Researcher: The surface this 77-residue minibinder covers belongs to a bacterial protein containing a glycoside hydrolase family 57 N-terminal domain. It is a greasy patch of phenylalanine, leucine and tryptophan, edged with lysines and arginines.
The target's sequence: MGFIKIKLKKRKDIVKFNFLYSLHQHLGWPRSDKYNPEQIYIYTTDDLFDINKKVLFRIKNWVSFDII
The starting binder's sequence: DEEEEEELFKELAKKIMDNEELDDEEAEFLKEFNEVFDEVFEELGNSIDAETQKKIYPRVYKTMGGKAEKFLKKLKG

This is the structural model for those sequences.
Amino acid sequence: MGFIKIKLKKRKDIVKFNFLYSLHQHLGWPRSDKYNPEQIYIYTTDDLFDINKKVLFRIKNWVSFDII
Amino acid sequence: DEEEEEELFKELAKKIMDNEELDDEEAEFLKEFNEVFDEVFEELGNSIDAETQKKIYPRVYKTMGGKAEKFLKKLKG
């Protein structure tokens, strides 16, 4: 199990990102950092990393963020 | 009806996200989604906590449901 870390440009986009990501079943578990909630850790399994990156690339059309 | 509108919205959003490039109609839908979402988020106090997120989604679904149905009819025929 590993994670992908992203940093949203706007804090309000956390809600929008969580909604868009949740439309994809069984990809992983996004968790916001306690102190910097615009930083999201997406926990997933190694076999789903490529799929997660494709989905994240699609979500970039809707929400601005950097993959760190 | 509200549940149907939510399902239509989710179906359309996923279909648009599955495209690598958006056509003009899909880009317009995305723009409207962003505007509606931002308005509802501001109305609820710009809070990102889980309780606020639960309140935001139903309001966005209700506002966008009719638009999603209209857009899906254009795509399907």
How does the binder sit there, and how far can the answers be trusted?

Modeller: Helices 1 and 2 of the binder lie over the target's F19, L20, L23 and W62, while helix 3 reaches the target's V15 and F19. The binder's acidic D38 faces the target's K12 and K16. Structures and binding effects alike are computed, plausible perhaps, but not measured.

Researcher: The first step is K10R. K10, on the binder's helix 1, packs on the target's L23. Does the K10R variant bind the target more tightly than the template?

Modeller: No, binding is predicted to be essentially unchanged, so the template stays. R10 packs on the target's F19 and L23 and hydrogen-bonds to S22. Both side chains are long and positively charged, which probably keeps the difference small.

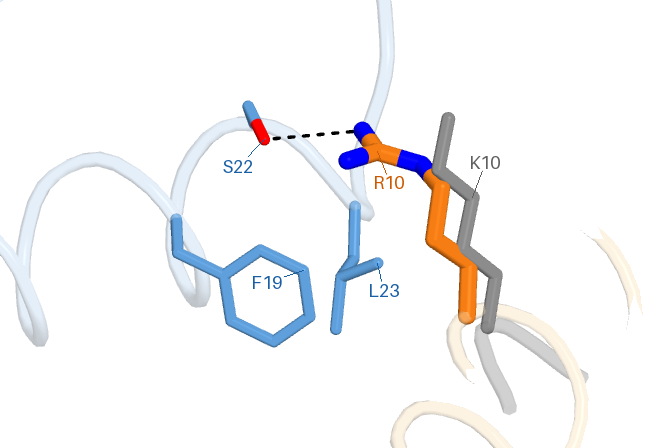
K10R near the target's F19, S22 and L23, with the old side chain gray, the new one orange and the target blue. Here and below, any dashes link polar atoms that lie close in one sampled model; some don't hold up in repeat predictions, and the text doesn't count them.

Researcher: Next is F41L. F41, on helix 2, packs on the target's K12 and V15. Does this mutation make the binder a weaker one?

Modeller: Yes, a weaker binder, by prediction, and the template is kept. L41 has no dependable modelled placement, so there are no new contacts to read. Losing the aromatic ring is a likely reason.

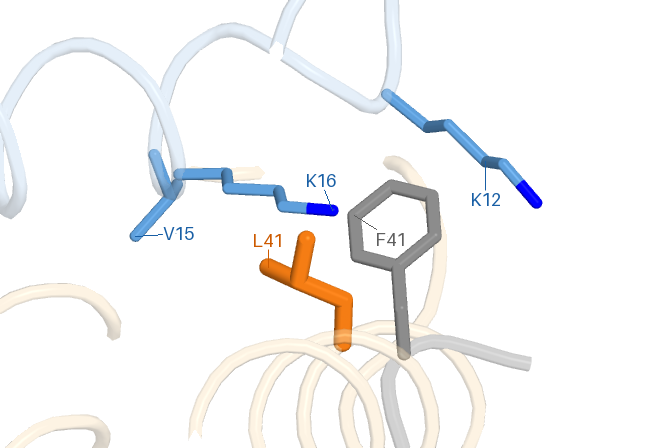
F41L near the target's K12, V15 and K16.

Researcher: Now M17L + E20P. M17, on helix 1, packs on the target's L20, L23, H24, R58 and W62, and its backbone hydrogen-bonds to R58. E20, in the following loop, forms a salt bridge with that same R58. Is the pair an improvement?

Modeller: Neither better nor worse, as predicted; the template stands. L17 keeps the target's L20, H24 and R58 and adds I59, while P20 hardly reaches R58. Leucine is still greasy, which may offset the lost charge pairing, but the two effects can't be separated.

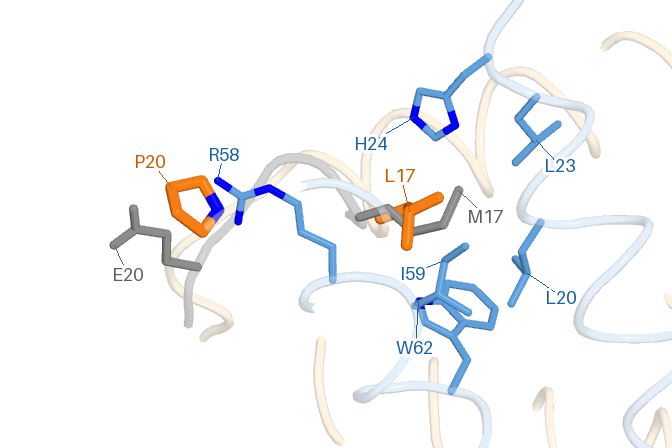
M17L and E20P near the target's L20, L23, H24, R58, I59 and W62.

Researcher: E20K comes next, alone. It replaces the acid that pairs with the target's R58 with a base. Does this variant bind more tightly than the template?

Modeller: No, the expected binding is about the same, and the template doesn't change. K20 only brushes the target's N61, but the binder's D18 now forms a salt bridge with R58. That substitute pairing may be what makes up for the lost one.

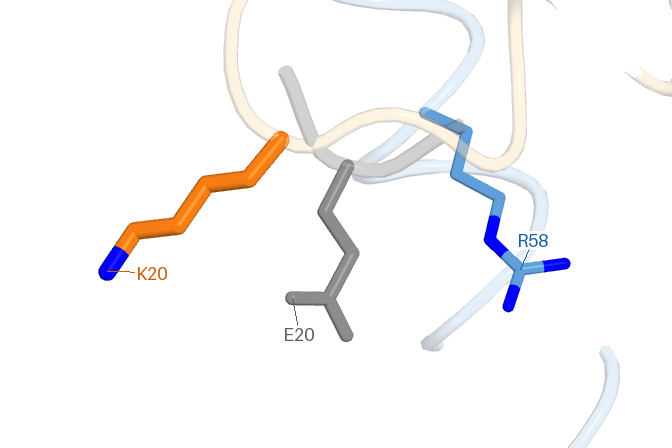
E20K near the target's R58.

Researcher: This step joins K14R + D18R + I48T. On helix 1, K14 only grazes the target's L23 and H24, and D18 only grazes H24 and R58. I48, in the loop before helix 3, packs on the target's R11, I14, V15 and P37. Is the result a weaker binder?

Modeller: Not weaker, just equivalent in the predictions, so the template remains. R14 packs on the target's L23, R18 still only grazes R58, and T48 packs on R11 and V15 with a hydrogen bond to R11. E20 loses its contact with R58. Threonine's polar contact may balance the greasy ones it gives up, though three mutations together leave that open.

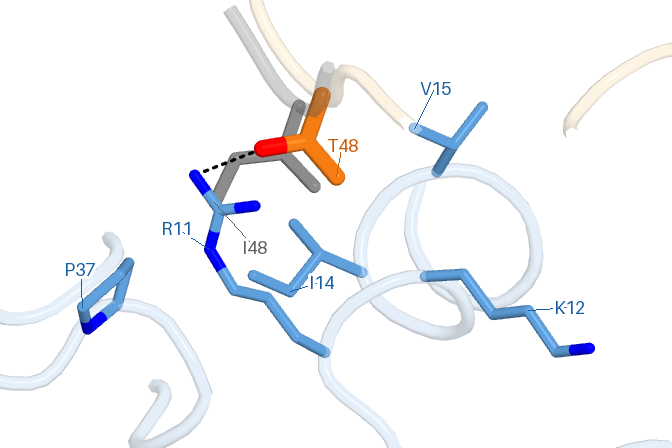
I48T near the target's R11, K12, I14, V15 and P37.

Researcher: F33D + I56T is next. F33, in the middle of helix 2, packs on the target's K16, F19, L20 and W62. I56, on helix 3, packs on V15. Does the variant represent an improvement?

Modeller: No, a regression is predicted, and the template is kept. Neither new side chain has a trustworthy placement. A charged aspartate probably suits the greasy surroundings of F33 poorly, but I56T may share the blame.

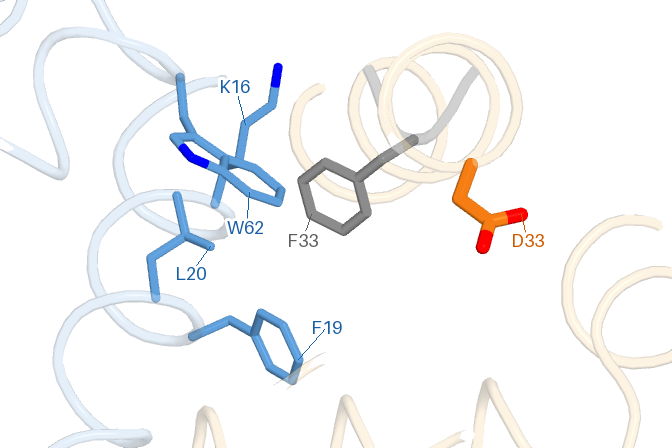
F33D, laid onto the template's pose, near the target's K16, F19, L20 and W62.

Researcher: Take A13V + F41Y. A13, on helix 1, only just meets the target's L23 and W62; F41 packs on K12 and V15. Does this variant bind more tightly?

Modeller: Yes, it is predicted to bind more tightly, and both mutations enter the template. V13 now packs on the target's F19, L23 and W62, while Y41 packs on K12. Valine's extra greasy bulk is a plausible reason, but Y41 arrived with it and can't be ruled out.

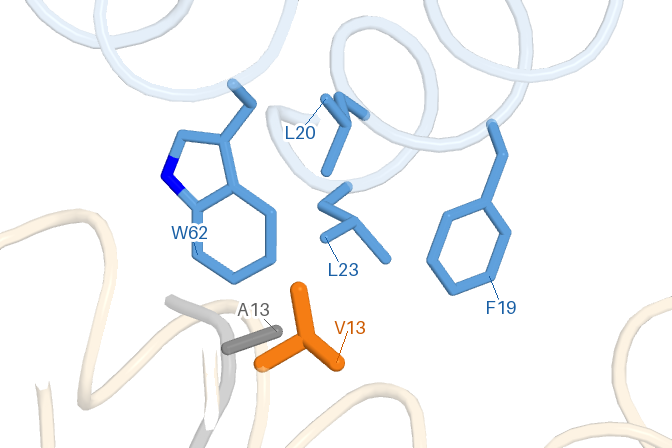
A13V near the target's F19, L20, L23 and W62.

Researcher: On that new template, F9L + F37M. F9, on helix 1, packs on the target's F19; F37, on helix 2, packs on K12, V15 and K16. Does the pair weaken the binder?

Modeller: Yes, weaker, according to the prediction, so neither is carried forward. No reliable pose shows where L9 or M37 would sit. Both mutations remove an aromatic ring, a likely cause, though which loss matters more is unknown.

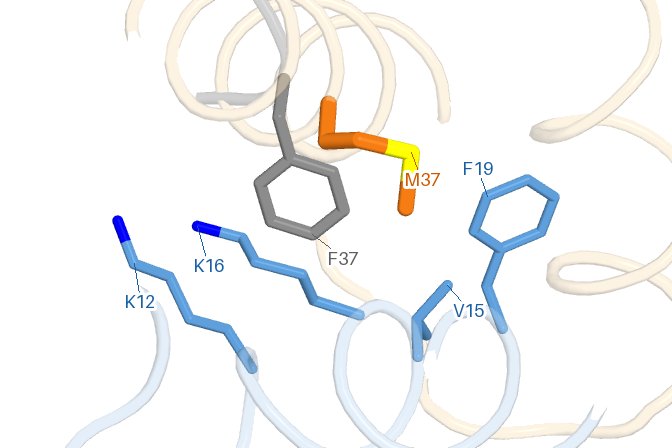
F37M near the target's K12, V15, K16 and F19.

Researcher: K10R again, now beside V13. K10 packs on both F19 and L23 of the target in this template. Is arginine an improvement here?

Modeller: No; predicted binding is neither better nor worse, and K10 stays. R10 packs on the target's L23 but not F19, while the binder's Q53 gains a hydrogen bond to the target's N18. The unchanged positive charge again fits a small effect.

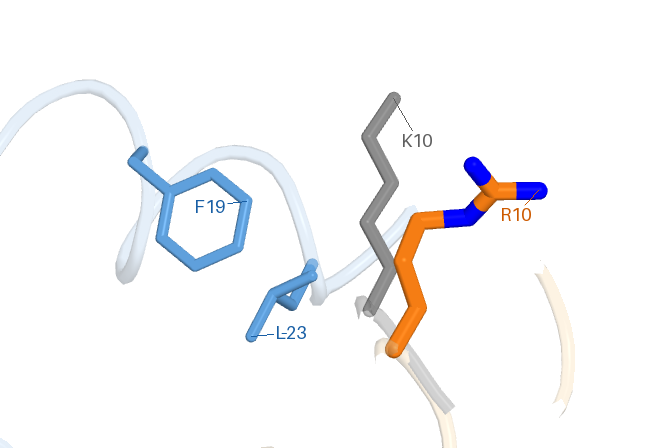
K10R near the target's F19 and L23.

Researcher: L30V is a single mutation on helix 2. L30 packs on the target's N61 and W62. Does the valine variant bind more tightly than the template?

Modeller: Yes, tighter binding is predicted, and V30 joins the template. V30 itself packs only on the target's W62, but nearby K14 packs on H24, L22 packs on N61, and the side chain of N34 hydrogen-bonds to the backbone of W62. The smaller side chain may let its neighbours settle closer.

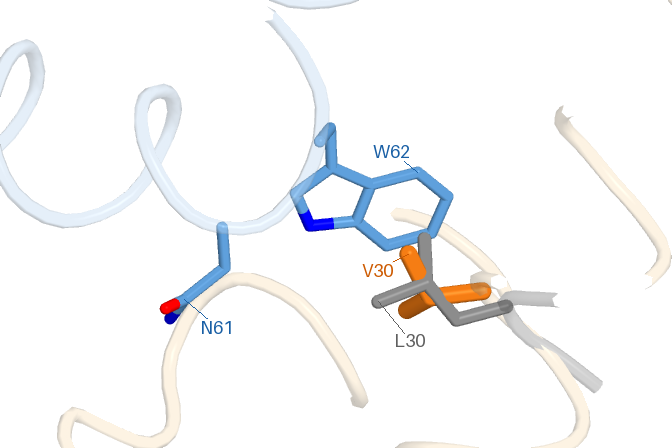
L30V near the target's N61 and W62.

Researcher: Now N46G + P58R. N46 lies in the loop before helix 3 and P58 within helix 3; neither has a steady contact with the target. Does this make a weaker binder?

Modeller: Not weaker; stronger, in fact, by prediction, and both changes are carried forward. Neither G46 nor the binder's new R58 touches the target, and contacts elsewhere shift both ways, so they don't explain the gain. Since proline tends to disrupt helices, removing it may steady helix 3, but that is only an inference.

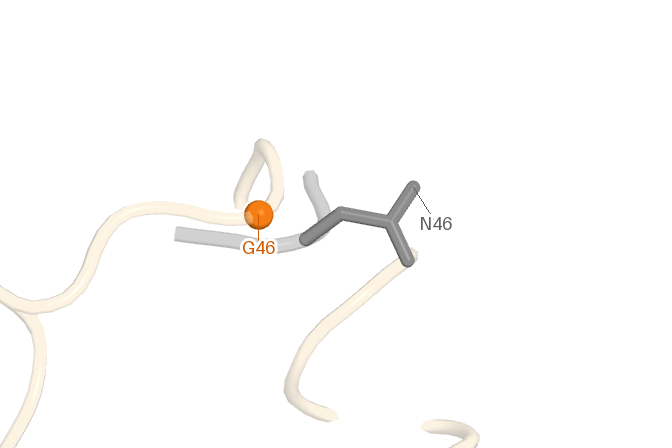
N46G, with no target residue close enough to be drawn.

Researcher: M17G + F33M follows. M17 packs on the target's L20, H24 and R58, and F33 on K16, F19, L20 and W62. Is this an improvement?

Modeller: No, a large regression is predicted, and the template stays. G17 only skims the target's R58 and W62, and M33 keeps W62 alone. The binder's F29 also loses W62, and N34 loses its hydrogen bond to K16. Much greasy surface is given up, which probably explains the drop, with the shares unknown.

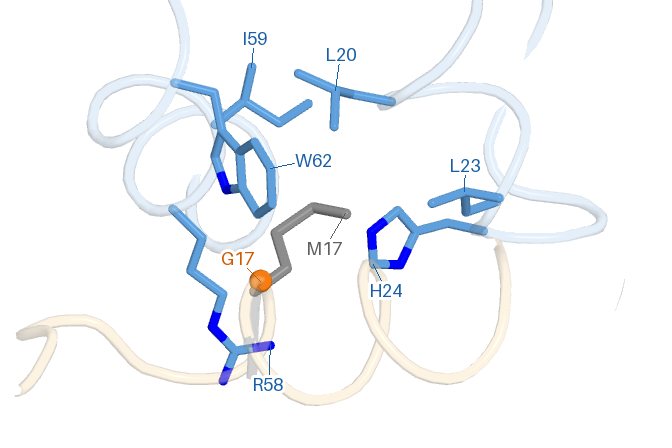
M17G near the target's L20, L23, H24, R58, I59 and W62.

Researcher: K10R returns on the current template, where K10 packs on the target's F19 and L23. Does it bind more tightly this time?

Modeller: No; binding is predicted to be weaker, and K10 is retained. R10 still packs on the target's F19 and L23, and its side chain hydrogen-bonds to the backbone of S22. The only loss is F33's contact with L20, so the contacts don't really explain the result.

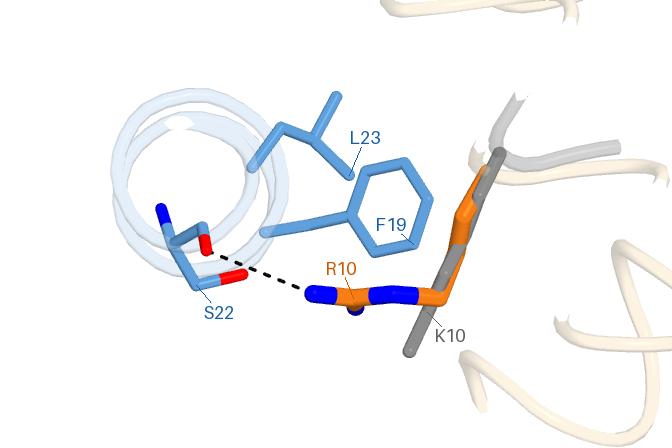
K10R near the target's F19, S22 and L23.

Researcher: V13W enlarges the valine on helix 1, which packs on the target's F19, L23 and W62. Is the tryptophan variant a weaker binder?

Modeller: Yes, much weaker in the predictions, so V13 stays. W13 packs on all three of those residues and on L20 as well. Yet K10 loses the target's F19, L22 loses N61 and F29 loses W62. The side chain is probably too big and crowds its neighbours.

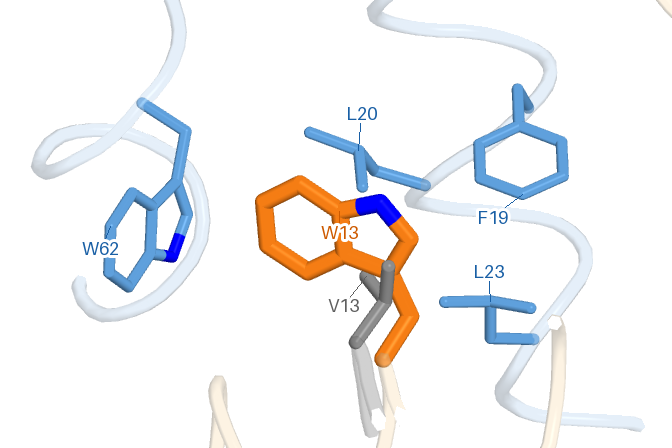
V13W near the target's F19, L20, L23 and W62.

Researcher: Next, E5S + M17L + D18E, all on helix 1. E5 has no steady target contact, M17 packs on the target's L20, H24 and R58, and D18's backbone hydrogen-bonds to R58. Does this represent an improvement?

Modeller: Yes, a predicted improvement, and all three enter the template. L17 packs on the target's L20, I59 and W62, E18 just reaches R58, and S5 touches nothing there. The backbone of N19 now hydrogen-bonds to N61, while K14 loses H24. L17's greasy contacts may help, but no single mutation can be credited.

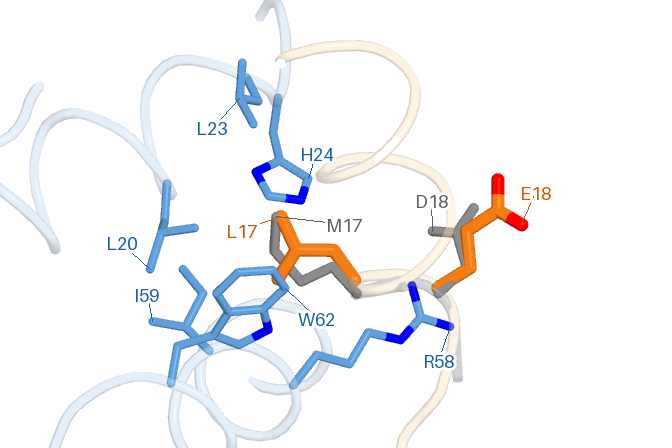
M17L and D18E near the target's L20, L23, H24, R58, I59 and W62.

Researcher: N19H changes the loop residue whose backbone hydrogen-bonds to the target's N61. Does it bind more tightly than the template?

Modeller: No, essentially unchanged binding is predicted, and N19 remains. H19 makes the same backbone hydrogen bond, which doesn't depend directly on the side chain, a likely reason for the tie.

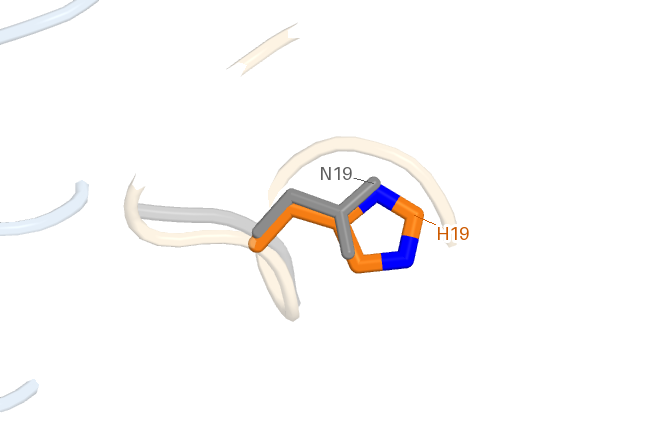
N19H, with no target residue close enough to be drawn.

Researcher: Now K10R + E18D + N19A. K10 packs on the target's F19 and L23, E18 barely meets R58, and N19 holds N61 through its backbone. Does the trio weaken the binder?

Modeller: Yes, a far weaker binder is predicted, and the template is kept. R10 keeps its packing and its side chain bonds to the backbone of S22; D18 hydrogen-bonds to H24; A19's backbone switches to R58. But L17 loses the target's L20, and both E20 and L22 lose N61. Those losses may outweigh the new polar contacts, with no one mutation to blame.

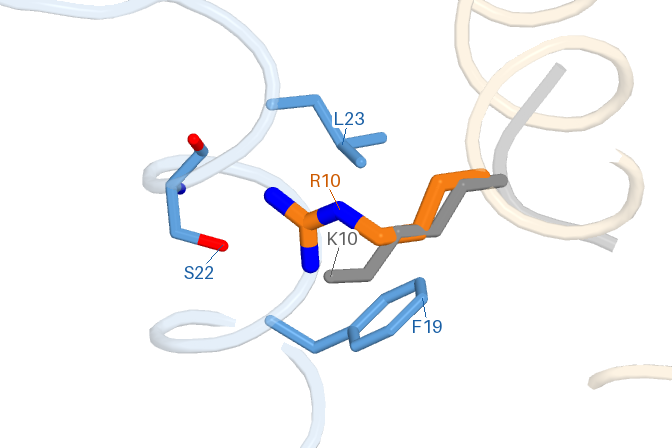
K10R near the target's F19, S22 and L23.

Researcher: And K10R + N19A, leaving E18 in place? K10 and N19 start from the same contacts as before. Is this an improvement?

Modeller: No, a regression is predicted, so the template stands. R10 packs on the target's L23 but no longer on F19, while A19 keeps the backbone hydrogen bond to N61. The lost F19 contact may matter, though the pair can't be split.

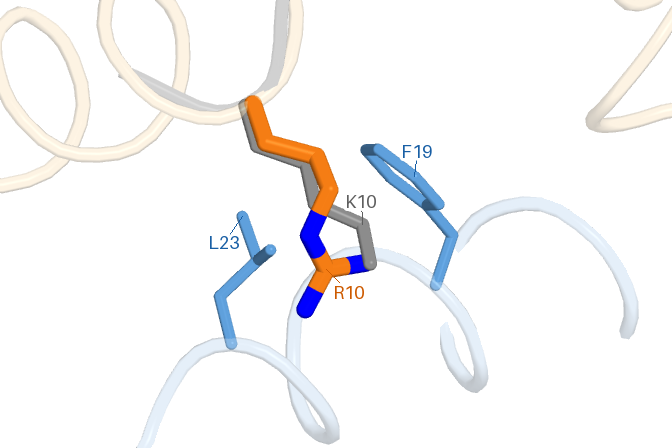
K10R near the target's F19 and L23.

Researcher: Which design is the overall best?

Modeller: The template formed by E5S + M17L + D18E, which also carries A13V, F41Y, L30V, N46G and P58R. It is predicted to bind far better than the starting design.
The final binder's sequence: DEEESEELFKELVKKILENEELDDEEAEFVKEFNEVFDEVYEELGGSIDAETQKKIYRRVYKTMGGKAEKFLKKLKG

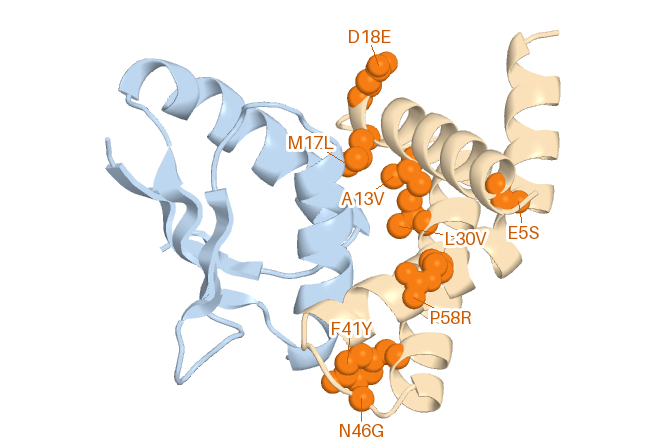
The whole final complex, target pale blue and binder pale orange, with the side chains that differ from the start as orange spheres.

Researcher: So what does this target want from a binder?

Modeller: The predictions favor a greasy, well-fitted core over the target's F19, L20, L23 and W62. On the binder, position 33 favors phenylalanine: aspartate and methionine both came with losses, though never alone. F9 and F37 also look worth keeping, on the evidence of one joint step. Position 41 seems to want an aromatic ring, since leucine alone is worse and tyrosine sits in the best design.

Size matters as well. Position 13 suits valine, and tryptophan there is much too large. Position 30 prefers valine to leucine. Position 17 accepts methionine or leucine, while glycine fell badly alongside F33M.

At the charged edge, D38 faces the target's K12 and K16; it was never varied, so keeping an acid there is a sensible inference rather than a tested one. The salt bridge from E20 to the target's R58 looks dispensable. Lysine is the safer choice at position 10, because arginine ranges from neutral to harmful as the template changes. At position 19 the backbone contact seems to matter more than the side chain, though alanine was only tried alongside K10R.

What to avoid, then, is charge in the greasy center, lost aromatic rings, and bulk that pushes neighbours away. A new contact alone is no guarantee of a better predicted binder.